Substitutions in a nanobody designed against a Bacteroidota PqqD family protein

The target was an HPr-rel-A system PqqD family protein from Bacteroidota, possibly a single domain of it.

Target sequence: MKINENLAISESGFLFNPSTGESFTVNPIGAEIIELMKEGKTEAEISEKIIKSYEVDIKTLQKDLHDFSEILRHHQLLDQYEETKN

Starting nanobody, numbered sequentially along the chain: QVQLVESGGGLVQAGGSLRLSCAVSGRTLYITLLGWFRQAPGKEREFVAGIAVLAGETYVADSAKGRFTISRDNAKNSVYLQMDSLKPEDTALYYCAADRSMITRLSELGGEYDYWGQGTQVTVSS

A model of the two together, with the target as the first chain:
Amino acid sequence: MKINENLAISESGFLFNPSTGESFTVNPIGAEIIELMKEGKTEAEISEKIIKSYEVDIKTLQKDLHDFSEILRHHQLLDQYEETKN
Amino acid sequence: QVQLVESGGGLVQAGGSLRLSCAVSGRTLYITLLGWFRQAPGKEREFVAGIAVLAGETYVADSAKGRFTISRDNAKNSVYLQMDSLKPEDTALYYCAADRSMITRLSELGGEYDYWGQGTQVTVSS
Repeated sequence: MKINENLAISESGFLFNPSTGESFTVNPIGAEIIELMKEGKTEAEISEKIIKSYEVDIKTLQKDLHDFSEILRHHQLLDQYEETKN
Repeated sequence: QVQLVESGGGLVQAGGSLRLSCAVSGRTLYITLLGWFRQAPGKEREFVAGIAVLAGETYVADSAKGRFTISRDNAKNSVYLQMDSLKPEDTALYYCAADRSMITRLSELGGEYDYWGQGTQVTVSS
């Protein structure tokens, strides 16, 4: 998954999508997840980092991270995943 | 999961004030918004005010602007609704609610939240 590179998130958790003109508020763990996505981390890498920083069960986190990613996709905050095959 | 317990409701004369409290406990990690909703008999539940957990920004419905203020005490895990200049139309069961989506579009603050309290009754007499 890849976050939209034009997306900016403020230190206060305000987020703006210039492609849609929509504004969002995000919580602290959501902001950290988005920053890790901007660094190119996979869901597995993000999960590993988050369980070190927060008291959360890994199975619960993996489900919640997937759900969070679908929310980001719904709001057009993820780039289209390109597949190149012959 | 998340538990929300409201208190501070009661009977008050028009023009009076009340302060509602909401104690928030449980798994609060994913909460993005905390809000107050109200439901009068025979009406749909409506958004009153909300506060963004990280940003601290507050949002108040047009019907309550200038009269109601939402605030949060992070140390006590509590959310408050200060209601001033109360009107008989404010009579309702007031609910505290929490949204856990981790991200929320600002145009949809009155949407469906994930966790709800039992409500506290506010009755404003004329």

All structures and binding effects described here were computed, and none was measured.

The first candidate, M102F in CDR3, left predicted binding about the same. The binder's M102 had formed a backbone hydrogen bond with target N27 and lain against target I29 and F68. Phenylalanine preserved these contacts and also reached target G30, I33 and D64. The site evidently had room for a ring, but the wider contact brought no clear advantage, and methionine stayed.

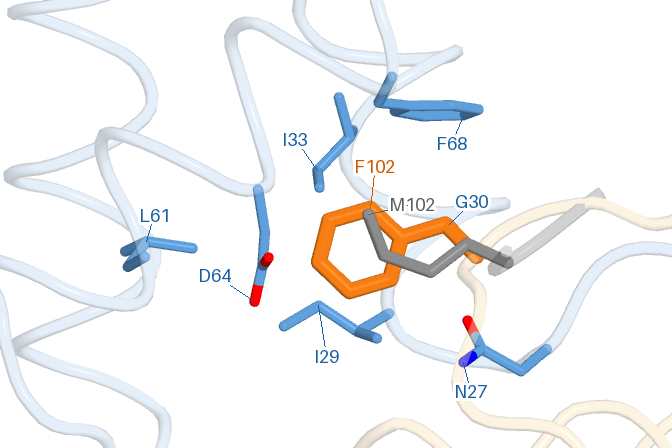
M102F near target N27, I29, I33 and F68, with the old side chain in gray, the new one in orange and target residues in blue. The close-ups each come from a single predicted structure, whose polar contacts are dashed; the text counts only contacts that most of the models share.

A55G, in CDR2, was predicted to improve binding and became the working design. Alanine had rested against target loop residue S12 and shared a backbone hydrogen bond with it, whereas glycine only grazed it. The binder's A52 also lost contact with target T25. These losses did not explain the gain, although glycine may have let the loop adopt a less strained shape.

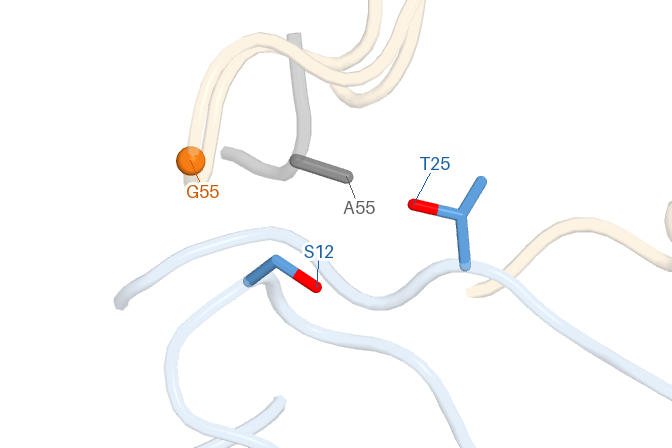
A55G with target S12 and T25.

The CDR2 pair L54H and G55L ranked lower and was discarded. L54 had spanned target S12, G13, N27 and P28, but the more polar histidine retained only N27 and P28. The new leucine at 55 met target S12 and F14. Either poorer coverage at 54 or the loss of glycine's flexibility could have been responsible.

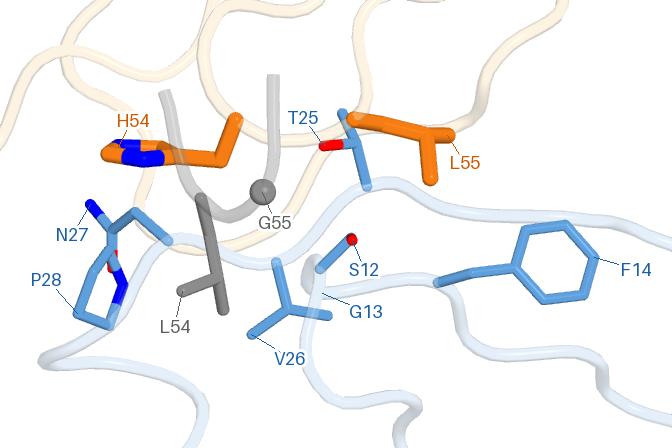
L54H and G55L with target S12, G13, F14, N27 and P28.

Combining L29D in CDR1 with L106F in CDR3 gave a predicted loss, and neither was kept. Both positions held their partners: target I29 and Y54 for residue 29, and target F14, S23, F24 and T25 for residue 106. Aspartate, however, placed a charge against largely nonpolar side chains, which may have been costly. Nearby, the binder's I31, T32 and L54 lost contacts with target N27.

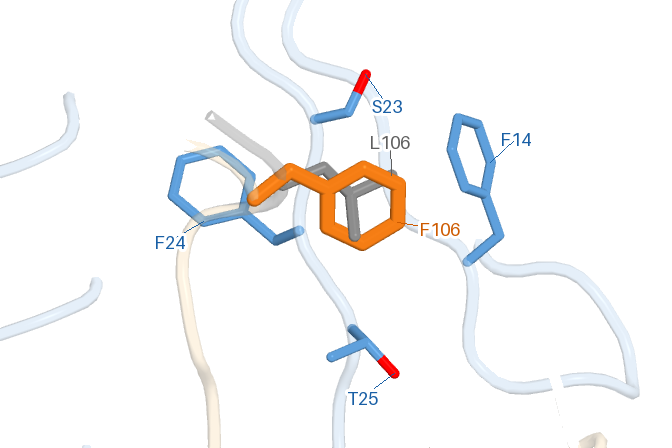
L106F with target F14, S23, F24 and T25.

With I103Q and T104I, both in CDR3, the next candidate came out far behind in the prediction and was dropped. I103 had nestled against target F24, V26 and F68, while T104 had paired its backbone with the target strand at T25. The altered binder could not be placed reliably, so its contacts were unknown. A polar amide facing that hydrophobic patch was a plausible cause, though T104I may have contributed.

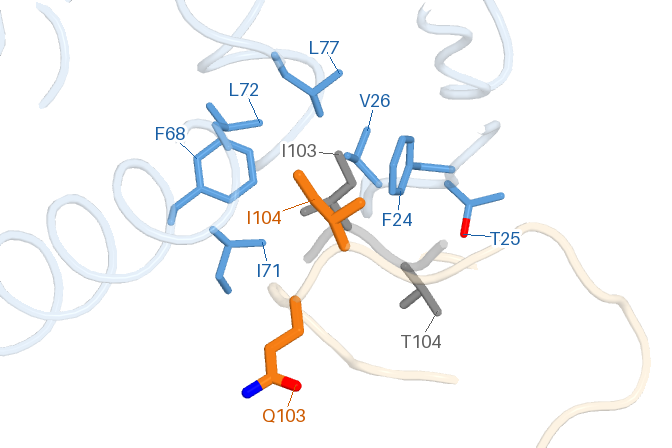
I103Q and T104I with target F24, T25, V26 and F68.

D99L together with M102F was predicted to bind better, and both CDR3 substitutions entered the working design. Residue 99 had no consistent target contact before or after. F102 again added target G30, I33 and D64 to its neighbors, while the binder's R100 gained a salt bridge to target D64 and S101 a hydrogen bond to target N27. Since M102F alone had been neutral in the starting design, D99L may have helped indirectly by shaping the loop, but it was never tested separately.

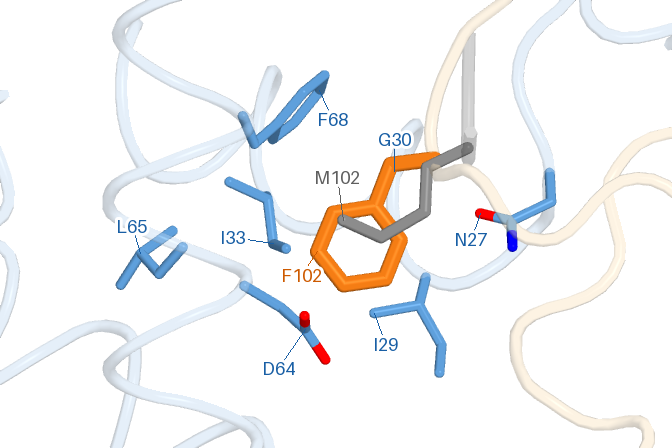
M102F with target N27, I29, G30, I33, D64 and F68.

Y59N, in CDR2, was predicted to impair binding, so tyrosine remained. It had only brushed target T25, and asparagine made no lasting contact. The binder's A52 and G55 even recovered their contacts with target T25 and S12, respectively. The interface therefore offered little explanation; the ring may have supported the binder's own structure.

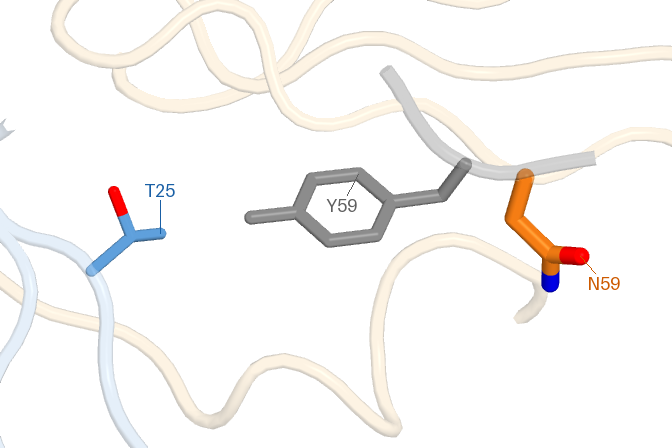
Y59N with target T25.

Y30S and L33V, both in CDR1, came out ahead in the prediction and were carried forward. Y30 had contacted target V56 and made a backbone hydrogen bond to target N27, whereas serine lay only lightly against target N27 and D64. Valine at 33 touched target T25 less than leucine had. Meanwhile the binder's I31 regained a backbone hydrogen bond to target N27, and I103 reached target I71. A less bulky CDR1 may have let neighboring residues settle better, though neither substitution could be credited alone.

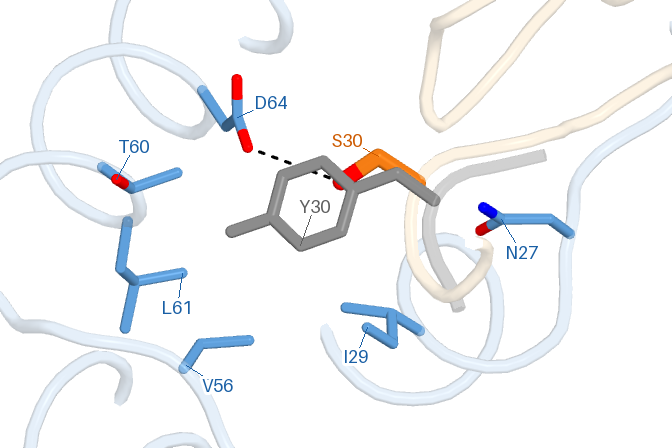
Y30S with target N27, V56 and D64.

A candidate carrying V33M and I103M ranked lower and was set aside. M33 restored fuller contact with target T25. M103 kept target F24, V26 and F68 but exchanged target I71 for L72 and L77. The extra reach brought no benefit, perhaps because flexible methionine fitted the patch less snugly than isoleucine, or because bulk had returned at 33.

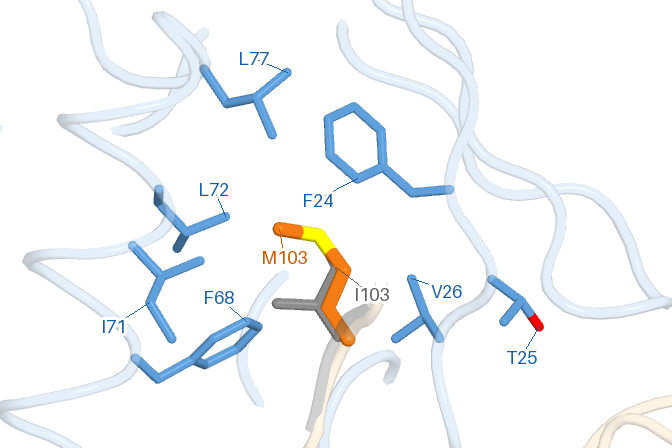
I103M with target F24, V26, F68, I71, L72 and L77.

F102E produced a large predicted loss and was rejected. Glutamate kept the backbone hydrogen bond to target N27 and contact with target G30 and F68, but gave up target I29 and I33. It also brought a negative charge close to target D64. Charge repulsion and lost hydrophobic contact probably both counted against this single substitution.

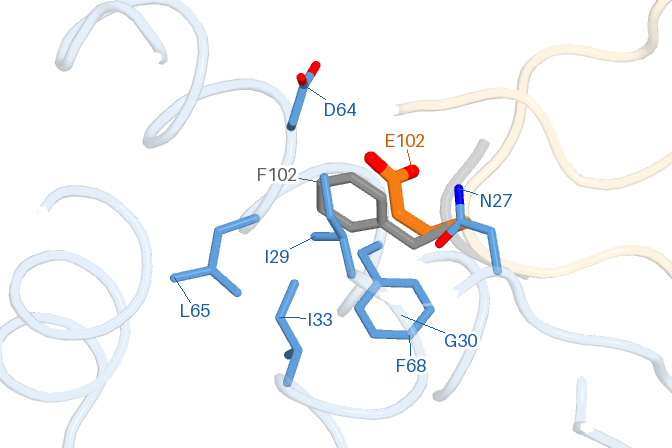
F102E with target I29, I33, D64 and F68.

Predicted binding was essentially unchanged by R27H in CDR1, which was not adopted. Arginine had skimmed target E55, V56 and D57, and histidine had no persistent partner. Although that target loop was acidic, so glancing a contact with a positive side chain apparently contributed little.

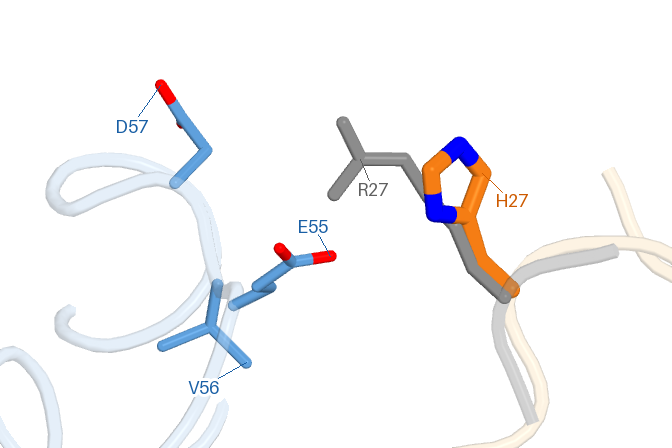
R27H with target E55, V56 and D57.

The pairing of F102V with R105S was predicted to bind far worse and went no further. Valine retained the backbone bond to target N27 but no longer reached target I33 or D64. R105 had formed a salt bridge with target E22 and lain along target F24 and H75. Serine kept F24, offered E22 only a hydrogen bond and lost H75. Reduced hydrophobic bulk and lost charge pairing were both plausible causes.

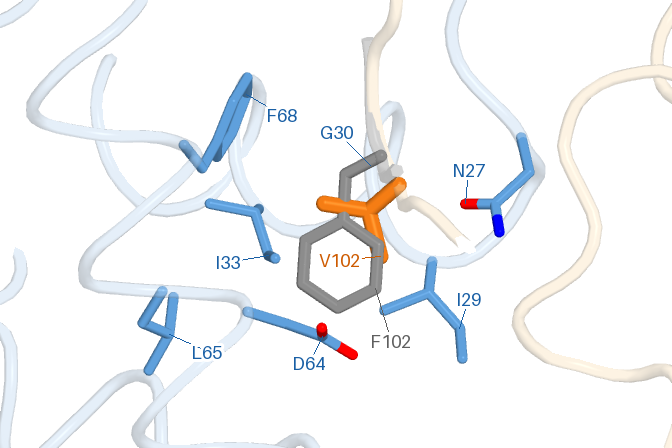
F102V with target N27, I29, I33, D64 and F68.

F102L ranked about level with the working design, which kept phenylalanine. Leucine preserved the backbone bond to target N27 and contact with target I29, D64 and F68, while losing G30 and I33. As with methionine earlier, the result suggested that a sizable hydrophobic side chain sufficed here and that it need not be aromatic.

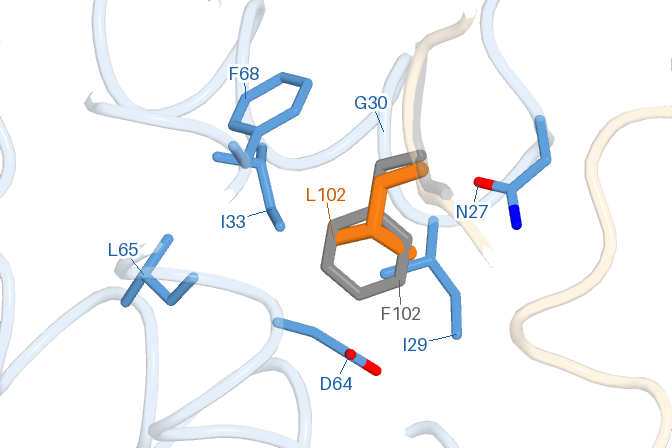
F102L with target N27, I29, D64 and F68.

Introducing I31N and I103F was predicted to impair binding greatly, and both were abandoned. N31 lacked the backbone hydrogen bond that I31 had made to target N27, and the binder's L29 lost its bond to the same residue. F103 kept all of isoleucine's partners and added target L72. The damage may have come from a disturbed CDR1 or from a ring too large for the patch.

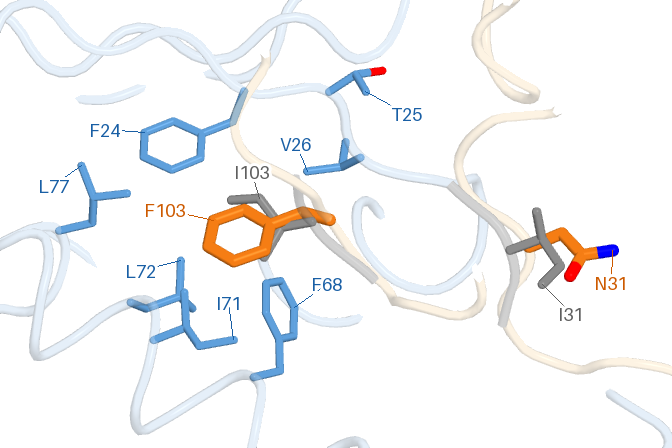
I103F and I31N with target F24, V26, F68, I71 and L72.

A52L in CDR2 with L106V in CDR3 came out behind in the prediction and was not retained. L52 added target F14 to alanine's contact with target T25. V106 maintained the backbone hydrogen bond to target S23 and contact with target F14 and F24, but fell short of T25. Crowding at 52 or thinner coverage of the strand at 106 might have accounted for the result.

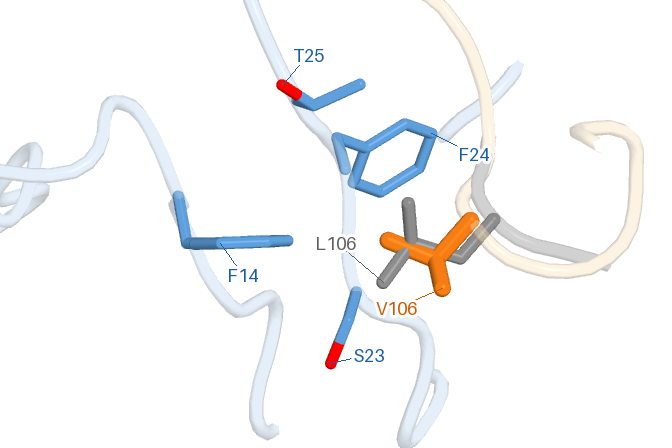
L106V with target F14, S23, F24 and T25.

S30T combined with F102S ranked far lower, leaving the working design unchanged. T30 gained a backbone hydrogen bond to target N27 as the binder's I31 lost its own. S102 kept its backbone bond to target N27, but of phenylalanine's other partners only target F68 remained. Loss of hydrophobic bulk at 102 was the likelier cause, in keeping with the other variants there, although the substitutions were not separated.

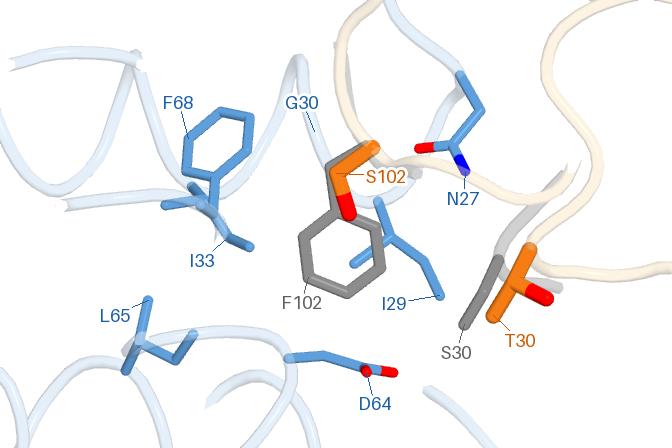
F102S and S30T with target N27, I29, I33, D64 and F68.

The best design overall carried Y30S, L33V, A55G, D99L and M102F. It was predicted to bind far better than the starting nanobody, and its interface was modelled with confidence.

Final sequence: QVQLVESGGGLVQAGGSLRLSCAVSGRTLSITVLGWFRQAPGKEREFVAGIAVLGGETYVADSAKGRFTISRDNAKNSVYLQMDSLKPEDTALYYCAALRSFITRLSELGGEYDYWGQGTQVTVSS

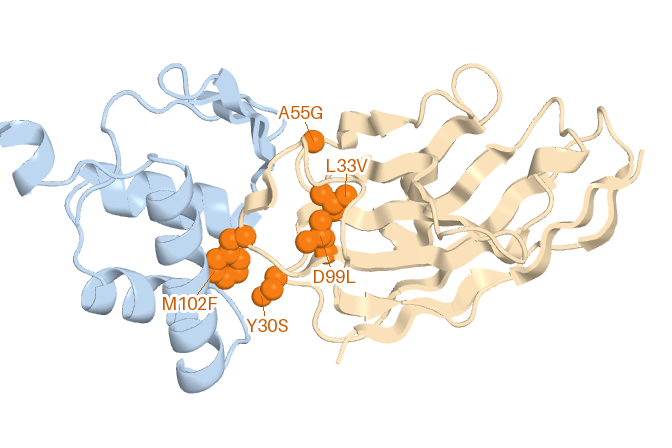
The final complex, with the target in pale blue, the binder in pale orange and side chains that differ from the start as orange spheres.

Overall, the predictions favored an interface carried by CDR3, whose residues 102, 104 and 106 made backbone hydrogen bonds with target N27, T25 and S23. They favored a sizable hydrophobic side chain at 102, such as phenylalanine, leucine or methionine, against target I29 and F68. They also supported keeping I103 on target F24, V26 and F68, L106 along the target strand, and R100 and R105 opposite target D64 and E22. Around this core, the preferred design had L54 across target G13 and P28, glycine at 55, tyrosine at 59, leucine at 99 and small residues at 30 and 33, with the backbones of L29 and I31 bonded to target N27.

The clearest thing to avoid was a negative charge at 102, beside target D64. The predictions also disfavored candidates with a small residue at 102, any tested replacement of I103 or L106, polar residues at 29, 31 or 54, or serine at 105, although all of that evidence came from paired substitutions. Added contact alone was a poor guide to predicted binding.